# A nanobody interface with 5-hydroxyisourate hydrolase

The starting design was a nanobody modelled against 5-hydroxyisourate hydrolase, meeting it with all three CDRs and part of the framework.

Target sequence: MGRLTTHVLDTAAGTPGKDLAITLFKIVNNLRQPIKTVRTNHDGRCEAPLLEGEALQAGIYELDFAVGDYYRAAGVSLPDPAFLDVVTLRFGVADAGAHYHVPLLVSPWSYSTYRGS

Starting nanobody: EVQLVESGGGLVQPGGSLTLSCAASGFTYEFPLMAWYRQAPGKKRELVAYILSDGSKEYMKSVKGRFTISRDNAKNSVYLQMNSLRAEDTAVYYCAAFDMEDMKLYWGQGTLVTVSS

Predicted starting complex, target first:
């Protein structure tokens, strides 16, 4: 069965990105349709897949990671506006039966993603 | 098992140079991120620099222009060229790598750099 999962690594601290808010959207007719908002656990993961089974459909999705709120809560001084406040990853799901792992590696100054398994 | 081995630490005078090396073994095909962190006595471990598999790099503010991070993807190795060293650069330097298979950040044991007259 297909799954959509994510993981947050705080590269500035070298620790999992714990208690970071993530909002999932599906893009329909060029509009963002919110599906859910979750928070990462102590490992920087979600407790359950963001989508699984029939809920995961082929299409375009976005994940919004609330990075600015995360660093401010950790006591990190950020500029105003923050260089990275909300990080948005847009990605495609071509095979709804596949596993899509879309992690975020993030610091206040940069981020990376890749398709994991 | 994943292992990271640092080398190149030592005693150096202010203004001097050192090159740190880190070799990774027991790893799968690719590391999305390799990094150097440091920890001075009584302080939190802090990111010094990281480098992504595509060569993108980031440095902490106080070392930018003095330190250069590089990697050899074929050897799964990362290097830190440290120039114009200052007393405040004294710390244990740790190599870190993000293992895509485990989705974890792995750490070396550290190498001591002492900058003193």
């Amino acid at each position: 069965m297909g799954r959509l999962t994510t993981h947050v690594l705080d590269t500035a601290a070298g620790t999992p990105g714990k208690d970071l808010a993530i909002t999932l959207f599906k893009i329909v007719n060029n509009l963002r349709q919110p599906i859910k908002t979750v928070r990462t656990n102590h490992d920087g993961r979600c407790e359950a897949p963001l989508l699984e089974g029939e809920a995961l459909q082929a299409g375009i999705y976005e994940l919004d990671f609330a990075v600015g709120d995360y660093y401010r809560a950790a006591g990190v001084s950020l500029p105003d506006p923050a260089f990275l406040d909300v990080v948005t990853l847009r990605f495609g799901v071509a095979d709804a039966g596949a596993h899509y792992h879309v992690p975020l590696l993030v610091s206040p100054w940069s981020y990376s993603t890749y398709r994991g398994s | 098992e994943v292992q990271l081995v640092e080398s190149g630490g030592g005693l150096v005078q202010p203004g001097g140079s050192l090159t740190l090396s880190c070799a990774a073994s027991g790893f799968t095909y690719e590391f999305p991120l390799m990094a150097w962190y440091r920890q001075a006595p009584g302080k939190k471990r802090e990111l010094v620099a990281y480098i992504l598999s595509d060569g993108s790099k980031e440095y902490m503010k106080s070392v930018k222009g003095r330190f250069t991070i590089s990697r050899d993807n074929a050897k799964n190795s990362v290097y830190l060229q440290m120039n114009s060293l200052r007393a405040e650069d004294t710390a244990v330097y740790y190599c870190a790598a993000f293992d895509m298979e485990d989705m974890k950040l792995y750490w070396g044991q550290g190498t001591l750099v002492t900058v003193s007259s």

Numbering is sequential along each chain and follows no antibody scheme. The binder's P32, L33, F98 and M100 covered a patch formed by target L9, L105 and Y114, while its M103 lay against target H7, R45 and H101. Framework residues Y37, L47 and W107 met the target's T11–G14 stretch, and binder Y50 hydrogen-bonded to target S110. Both chains have a leucine at 105.

All structures and binding effects were computed, not measured.

## CDR3 beside the target's histidines and arginine

M103G removed the binder side chain that rested on target H7, R45 and H101. The complex was predicted to form about as readily as before, so the starting design remained the running best. The glycine backbone hydrogen-bonded to target H7, which may have offset the lost packing.

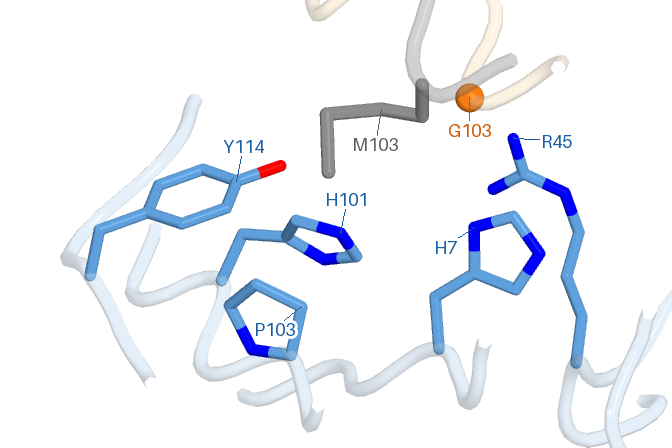
M103G near target H7, R45 and H101, with the old side chain gray, the new one orange and target residues blue. The close-ups each come from a single predicted structure, whose polar contacts are dashed; the description keeps to bonds found in a majority of the models.

M103Y put an aromatic ring in place of the same methionine. Carrying it, the binder was essentially unchanged in predicted binding, and methionine stayed. The tyrosine could not be placed reliably, so its contacts offered no explanation.

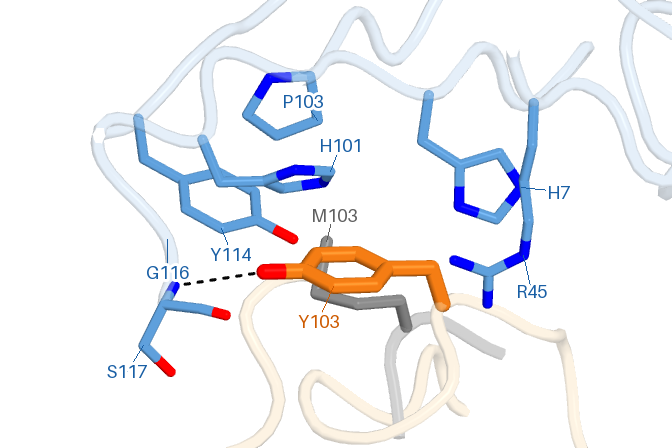
M103Y with target H7, R45, H101, P103 and Y114.

## CDR1 over target L105 and Y114

L33E introduced a carboxylate where the binder's leucine touched target L105. The variant was expected to bind less tightly than the running best and was dropped. Its pose was uncertain, but a charge is plausibly costly against a nonpolar side chain.

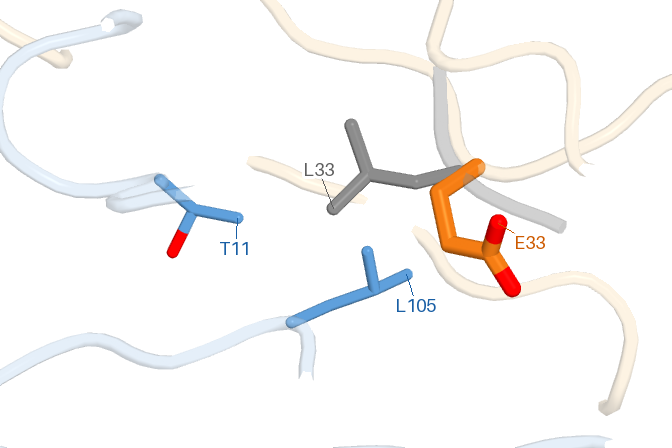
L33E laid onto the earlier design's pose, with target T11 and L105.

P32Y replaced a binder proline that leaned on target Y114. The predicted outcome was a gain, and this design became the running best. Tyrosine kept the Y114 contact, reached target L105 and hydrogen-bonded to target S112. A large ring with a polar tip seemed to suit this hydrophobic patch bordered by a serine.

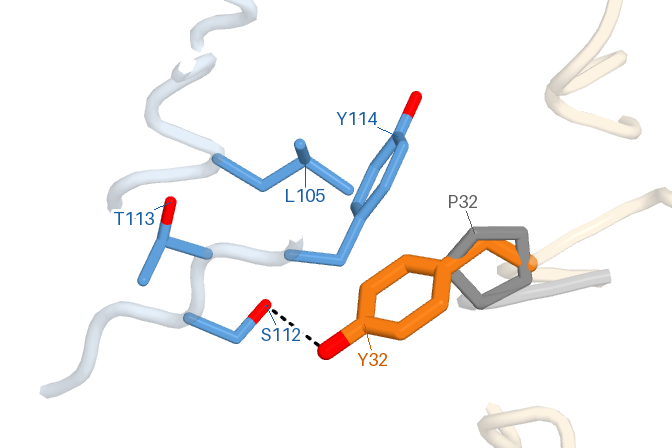
P32Y with target L105, S112, T113 and Y114.

L33S, made with Y32 in place, shortened the binder leucine lying on target L105. The target was predicted to be engaged far worse than by the running best. No dependable pose emerged, although the serine and glutamate results together suggested a need for hydrophobic packing here.

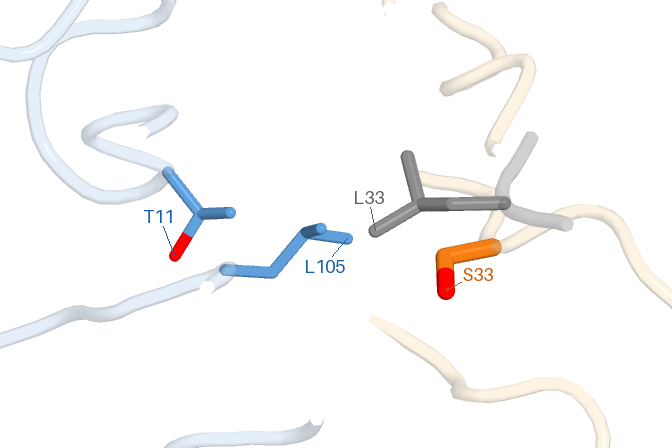
L33S with target T11 and L105.

Y32H exchanged the binder tyrosine spanning target L105, S112 and Y114 for a smaller, more polar ring. The complex was predicted to form less readily than with the running best. Histidine touched only Y114, apparently too short to cover the leucine or bond to the serine.

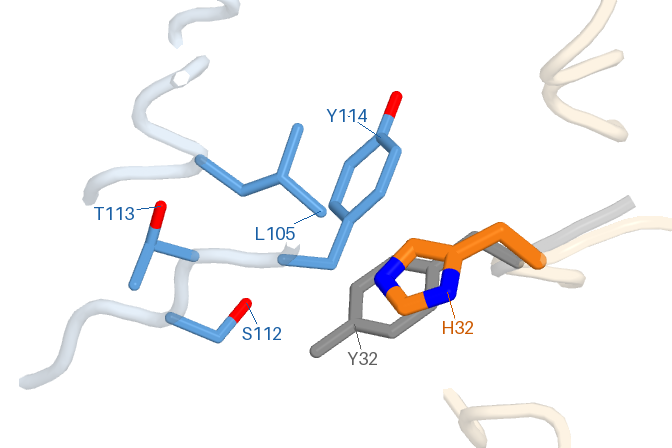
Y32H with target L105, S112, T113 and Y114.

## CDR3 around target L9

L105I changed the branching of the binder's own L105, which touched target G14 in the running best. The binder was impaired in predicted binding, and leucine was kept. Isoleucine contacted target L9, G14 and T15, but binder Y32 lost its bond to target S112, and binder M103 left target H101. Extra local packing may have come at the cost of fit elsewhere.

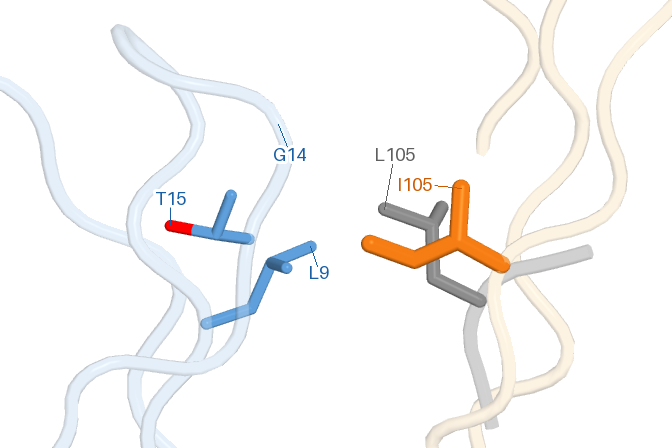
Binder L105I with target L9, G14 and T15.

F98Y added a hydroxyl to the binder ring seated on target L9, L105 and Y114. The variant was expected to bind more tightly than the running best, so Y98 was carried forward with Y32. It preserved that packing, extended it to target H7, and hydrogen-bonded to H7 and Y114. Binder M103 also regained contact with target R45. The hydroxyl probably made use of polar partners at the rim of the patch.

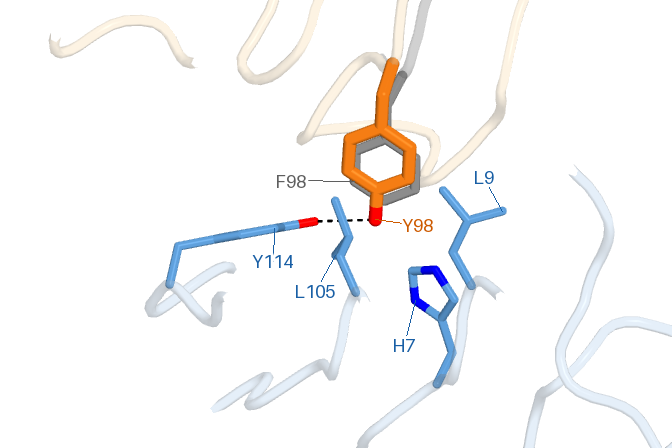
F98Y with target H7, L9, L105 and Y114.

Y98W enlarged the ring that now bonded to target H7 and Y114. Against the running best, the computed outcome was a wash, and tyrosine stayed. Tryptophan covered the same residues and kept the Y114 bond but not the H7 bond, while binder M103 came off target R45. Its broader surface may have compensated.

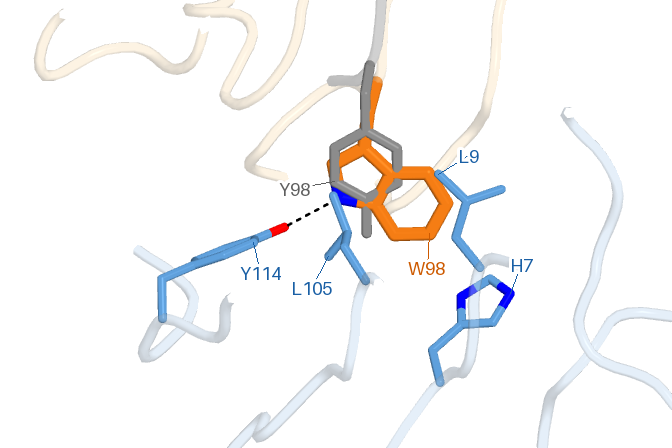
Y98W with target H7, L9, L105 and Y114.

## The CDR2 and CDR1 margins

L52A trimmed a binder CDR2 leucine that only grazed target S112. With alanine there, modelled engagement was worse than for the running best. A52 had no stable target contact, and binder M103 lost its packing against target R45. The faint original contact hardly explained the loss; leucine may have supported nearby binder residues.

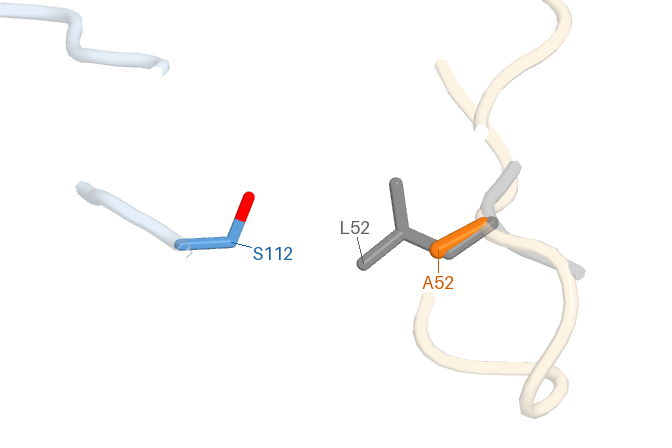
L52A with target S112.

F31P altered a binder CDR1 residue with no lasting target contact. The complex was predicted to form about as readily, and the running best stood. Proline also stayed clear of the target, suggesting that this position contributed little to the interface.

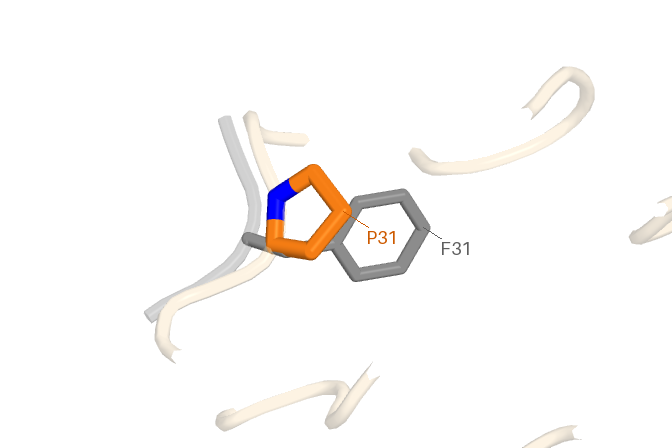
F31P, with no target residue close enough to draw.

## The loops around target Y114

M100F replaced a binder methionine that lay against target Y114 and hydrogen-bonded to it through the backbone. Relative to the running best, predicted binding was impaired. Phenylalanine touched target P103 and Y114, but the backbone bond disappeared, and binder Y98 lost both its bond and its packing with Y114. The rigid ring probably disturbed its neighbour's fit.

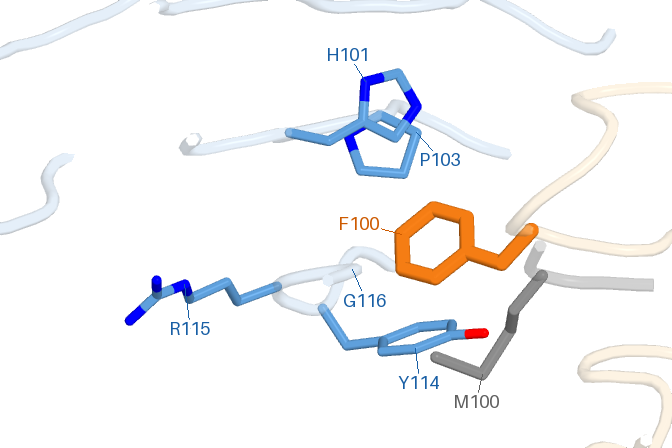
M100F with target H101, P103, Y114, R115 and G116.

Y32G removed the binder ring that covered target L105 and Y114 and bonded to S112 and the T113 backbone. The variant was expected to bind far less tightly than the running best. Glycine merely brushed Y114. Binder L47 shifted from target A12 to T11, and binder Y50 traded target S110 for S112 and T11, suggesting that Y32 had helped set the whole nanobody's position.

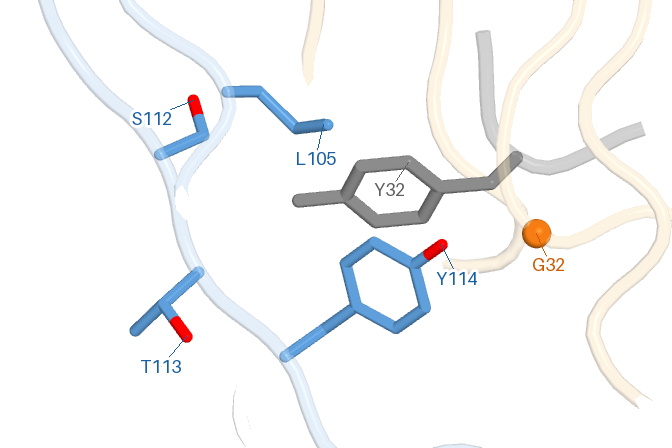
Y32G with target L105, S112, T113 and Y114.

K104H changed a binder CDR3 lysine that made no consistent target contact. The predicted result was neither gain nor loss against the running best, and lysine stayed. Histidine found no steady partner either, which likely explained the tolerance.

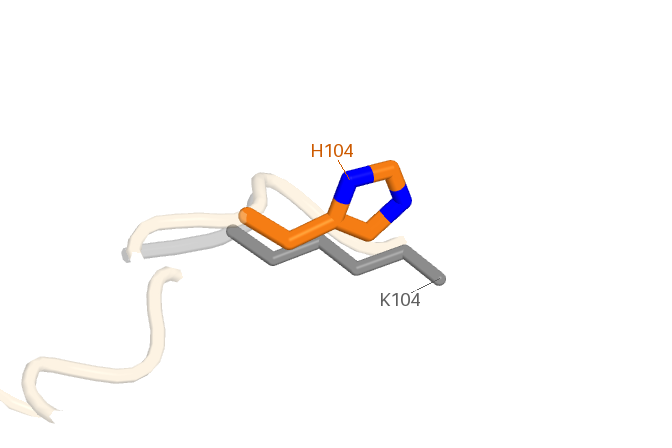
K104H, with no target residue close enough to draw.

M100L put a branched side chain in place of the methionine that packed and bonded with target Y114. The target was predicted to be engaged worse than by the running best. Leucine still touched Y114, but without the backbone bond, and binder Y98 again lost its hold on that residue. Binder L47 also lost a backbone bond to target A12. Like phenylalanine, leucine may have crowded a space that flexible methionine could fit.

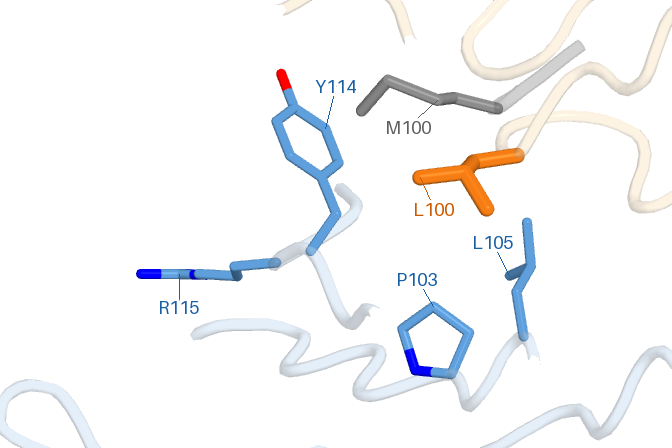
M100L with target P103, L105, Y114 and R115.

## From target H7 and R45 across to S112

Y98S removed the binder ring contacting target H7, L9, L105 and Y114 while retaining a hydroxyl. The complex was predicted to form less readily than with the running best. Serine scarcely reached L9, and CDR3 rearranged: the D102 backbone bonded to target H7, and M103 moved from target R45 and H101 to L9 and P103. A hydroxyl without the ring was apparently insufficient.

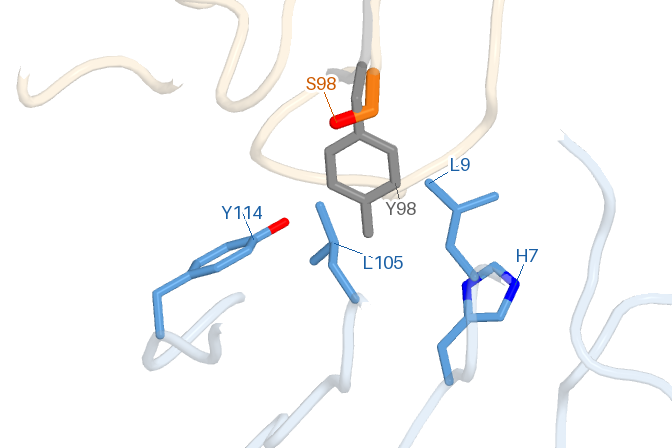
Y98S with target H7, L9, L105 and Y114.

M103D placed a carboxylate where the binder's methionine touched target H7, R45 and H101 and made a backbone bond to R45. Predicted binding improved, and D103 joined Y32 and Y98 in the running best. Aspartate kept those neighbours, formed a salt bridge with R45 and hydrogen-bonded to H101. Matching this basic, polar site seemed to outweigh the loss of binder Y98's bond to target Y114.

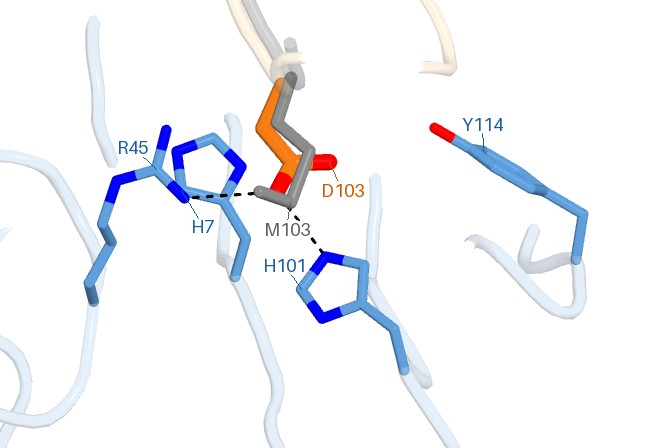
M103D with target H7, R45, H101 and Y114.

M100A cut back the binder methionine resting on target Y114. The variant was expected to bind about as well as the running best, and methionine was retained. Alanine still touched Y114, and binder Y98 recovered its bond to that residue. Taken with the leucine and phenylalanine designs, this suggested that avoiding crowding mattered more here than adding hydrophobic surface.

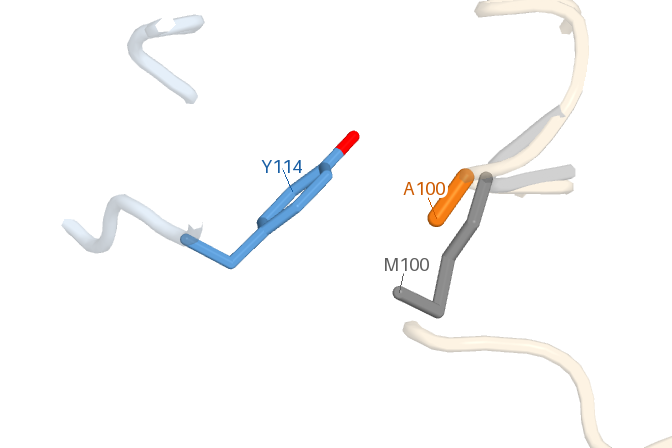
M100A with target Y114.

Y32L substituted an aliphatic side chain for the binder tyrosine on target L105, S112 and Y114. The predicted outcome was a loss against the running best. Leucine packed against target L105 and Y114 but made no bond to S112, and binder Y98 lost target H7 while regaining its Y114 bond. Hydrophobic contact alone did not appear to replace tyrosine's reach and hydroxyl.

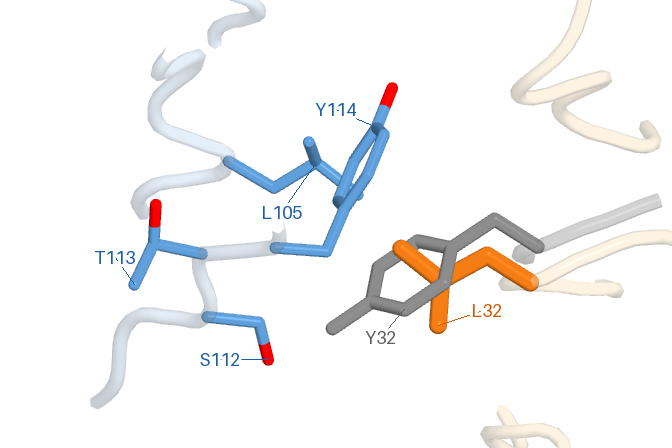
Y32L with target L105, S112, T113 and Y114.

## The whole interface

The overall best design was P32Y+F98Y+M103D. It was predicted to bind far better than the starting design, with moderate confidence in the modelled interface.

Final nanobody: EVQLVESGGGLVQPGGSLTLSCAASGFTYEFYLMAWYRQAPGKKRELVAYILSDGSKEYMKSVKGRFTISRDNAKNSVYLQMNSLRAEDTAVYYCAAYDMEDDKLYWGQGTLVTVSS

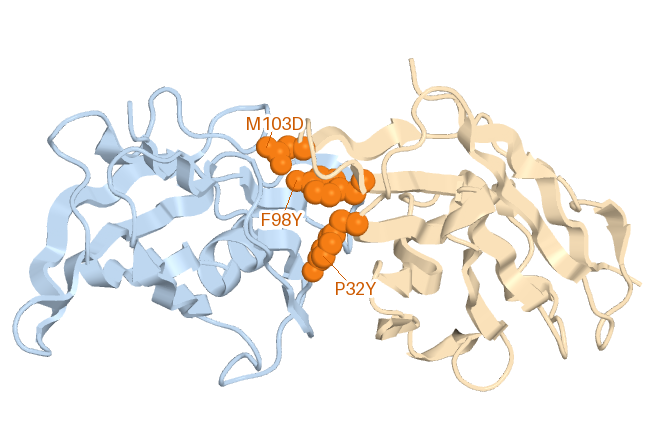
The final complex, with the target pale blue, the binder pale orange and the side chains of P32Y+F98Y+M103D as orange spheres.

The predictions favored large aromatics able to hydrogen-bond over the target's L9, L105 and Y114 patch: tyrosine at binder 32, reaching target S112, and tyrosine or tryptophan at binder 98. Beside target R45 and H101, they favored aspartate at binder 103. Leucine remained the preferred residue among those tried at binder 33, 52 and 105. Binder Y37, Y50 and W107 also made contacts but were never varied, while binder 31 and 104 each tolerated the mutation tried.

The predictions argued against polar or charged replacements at binder 33, small residues at 32, 52 or 98, and branched or aromatic bulk at 100, where methionine or alanine left binder Y98 packed against target Y114.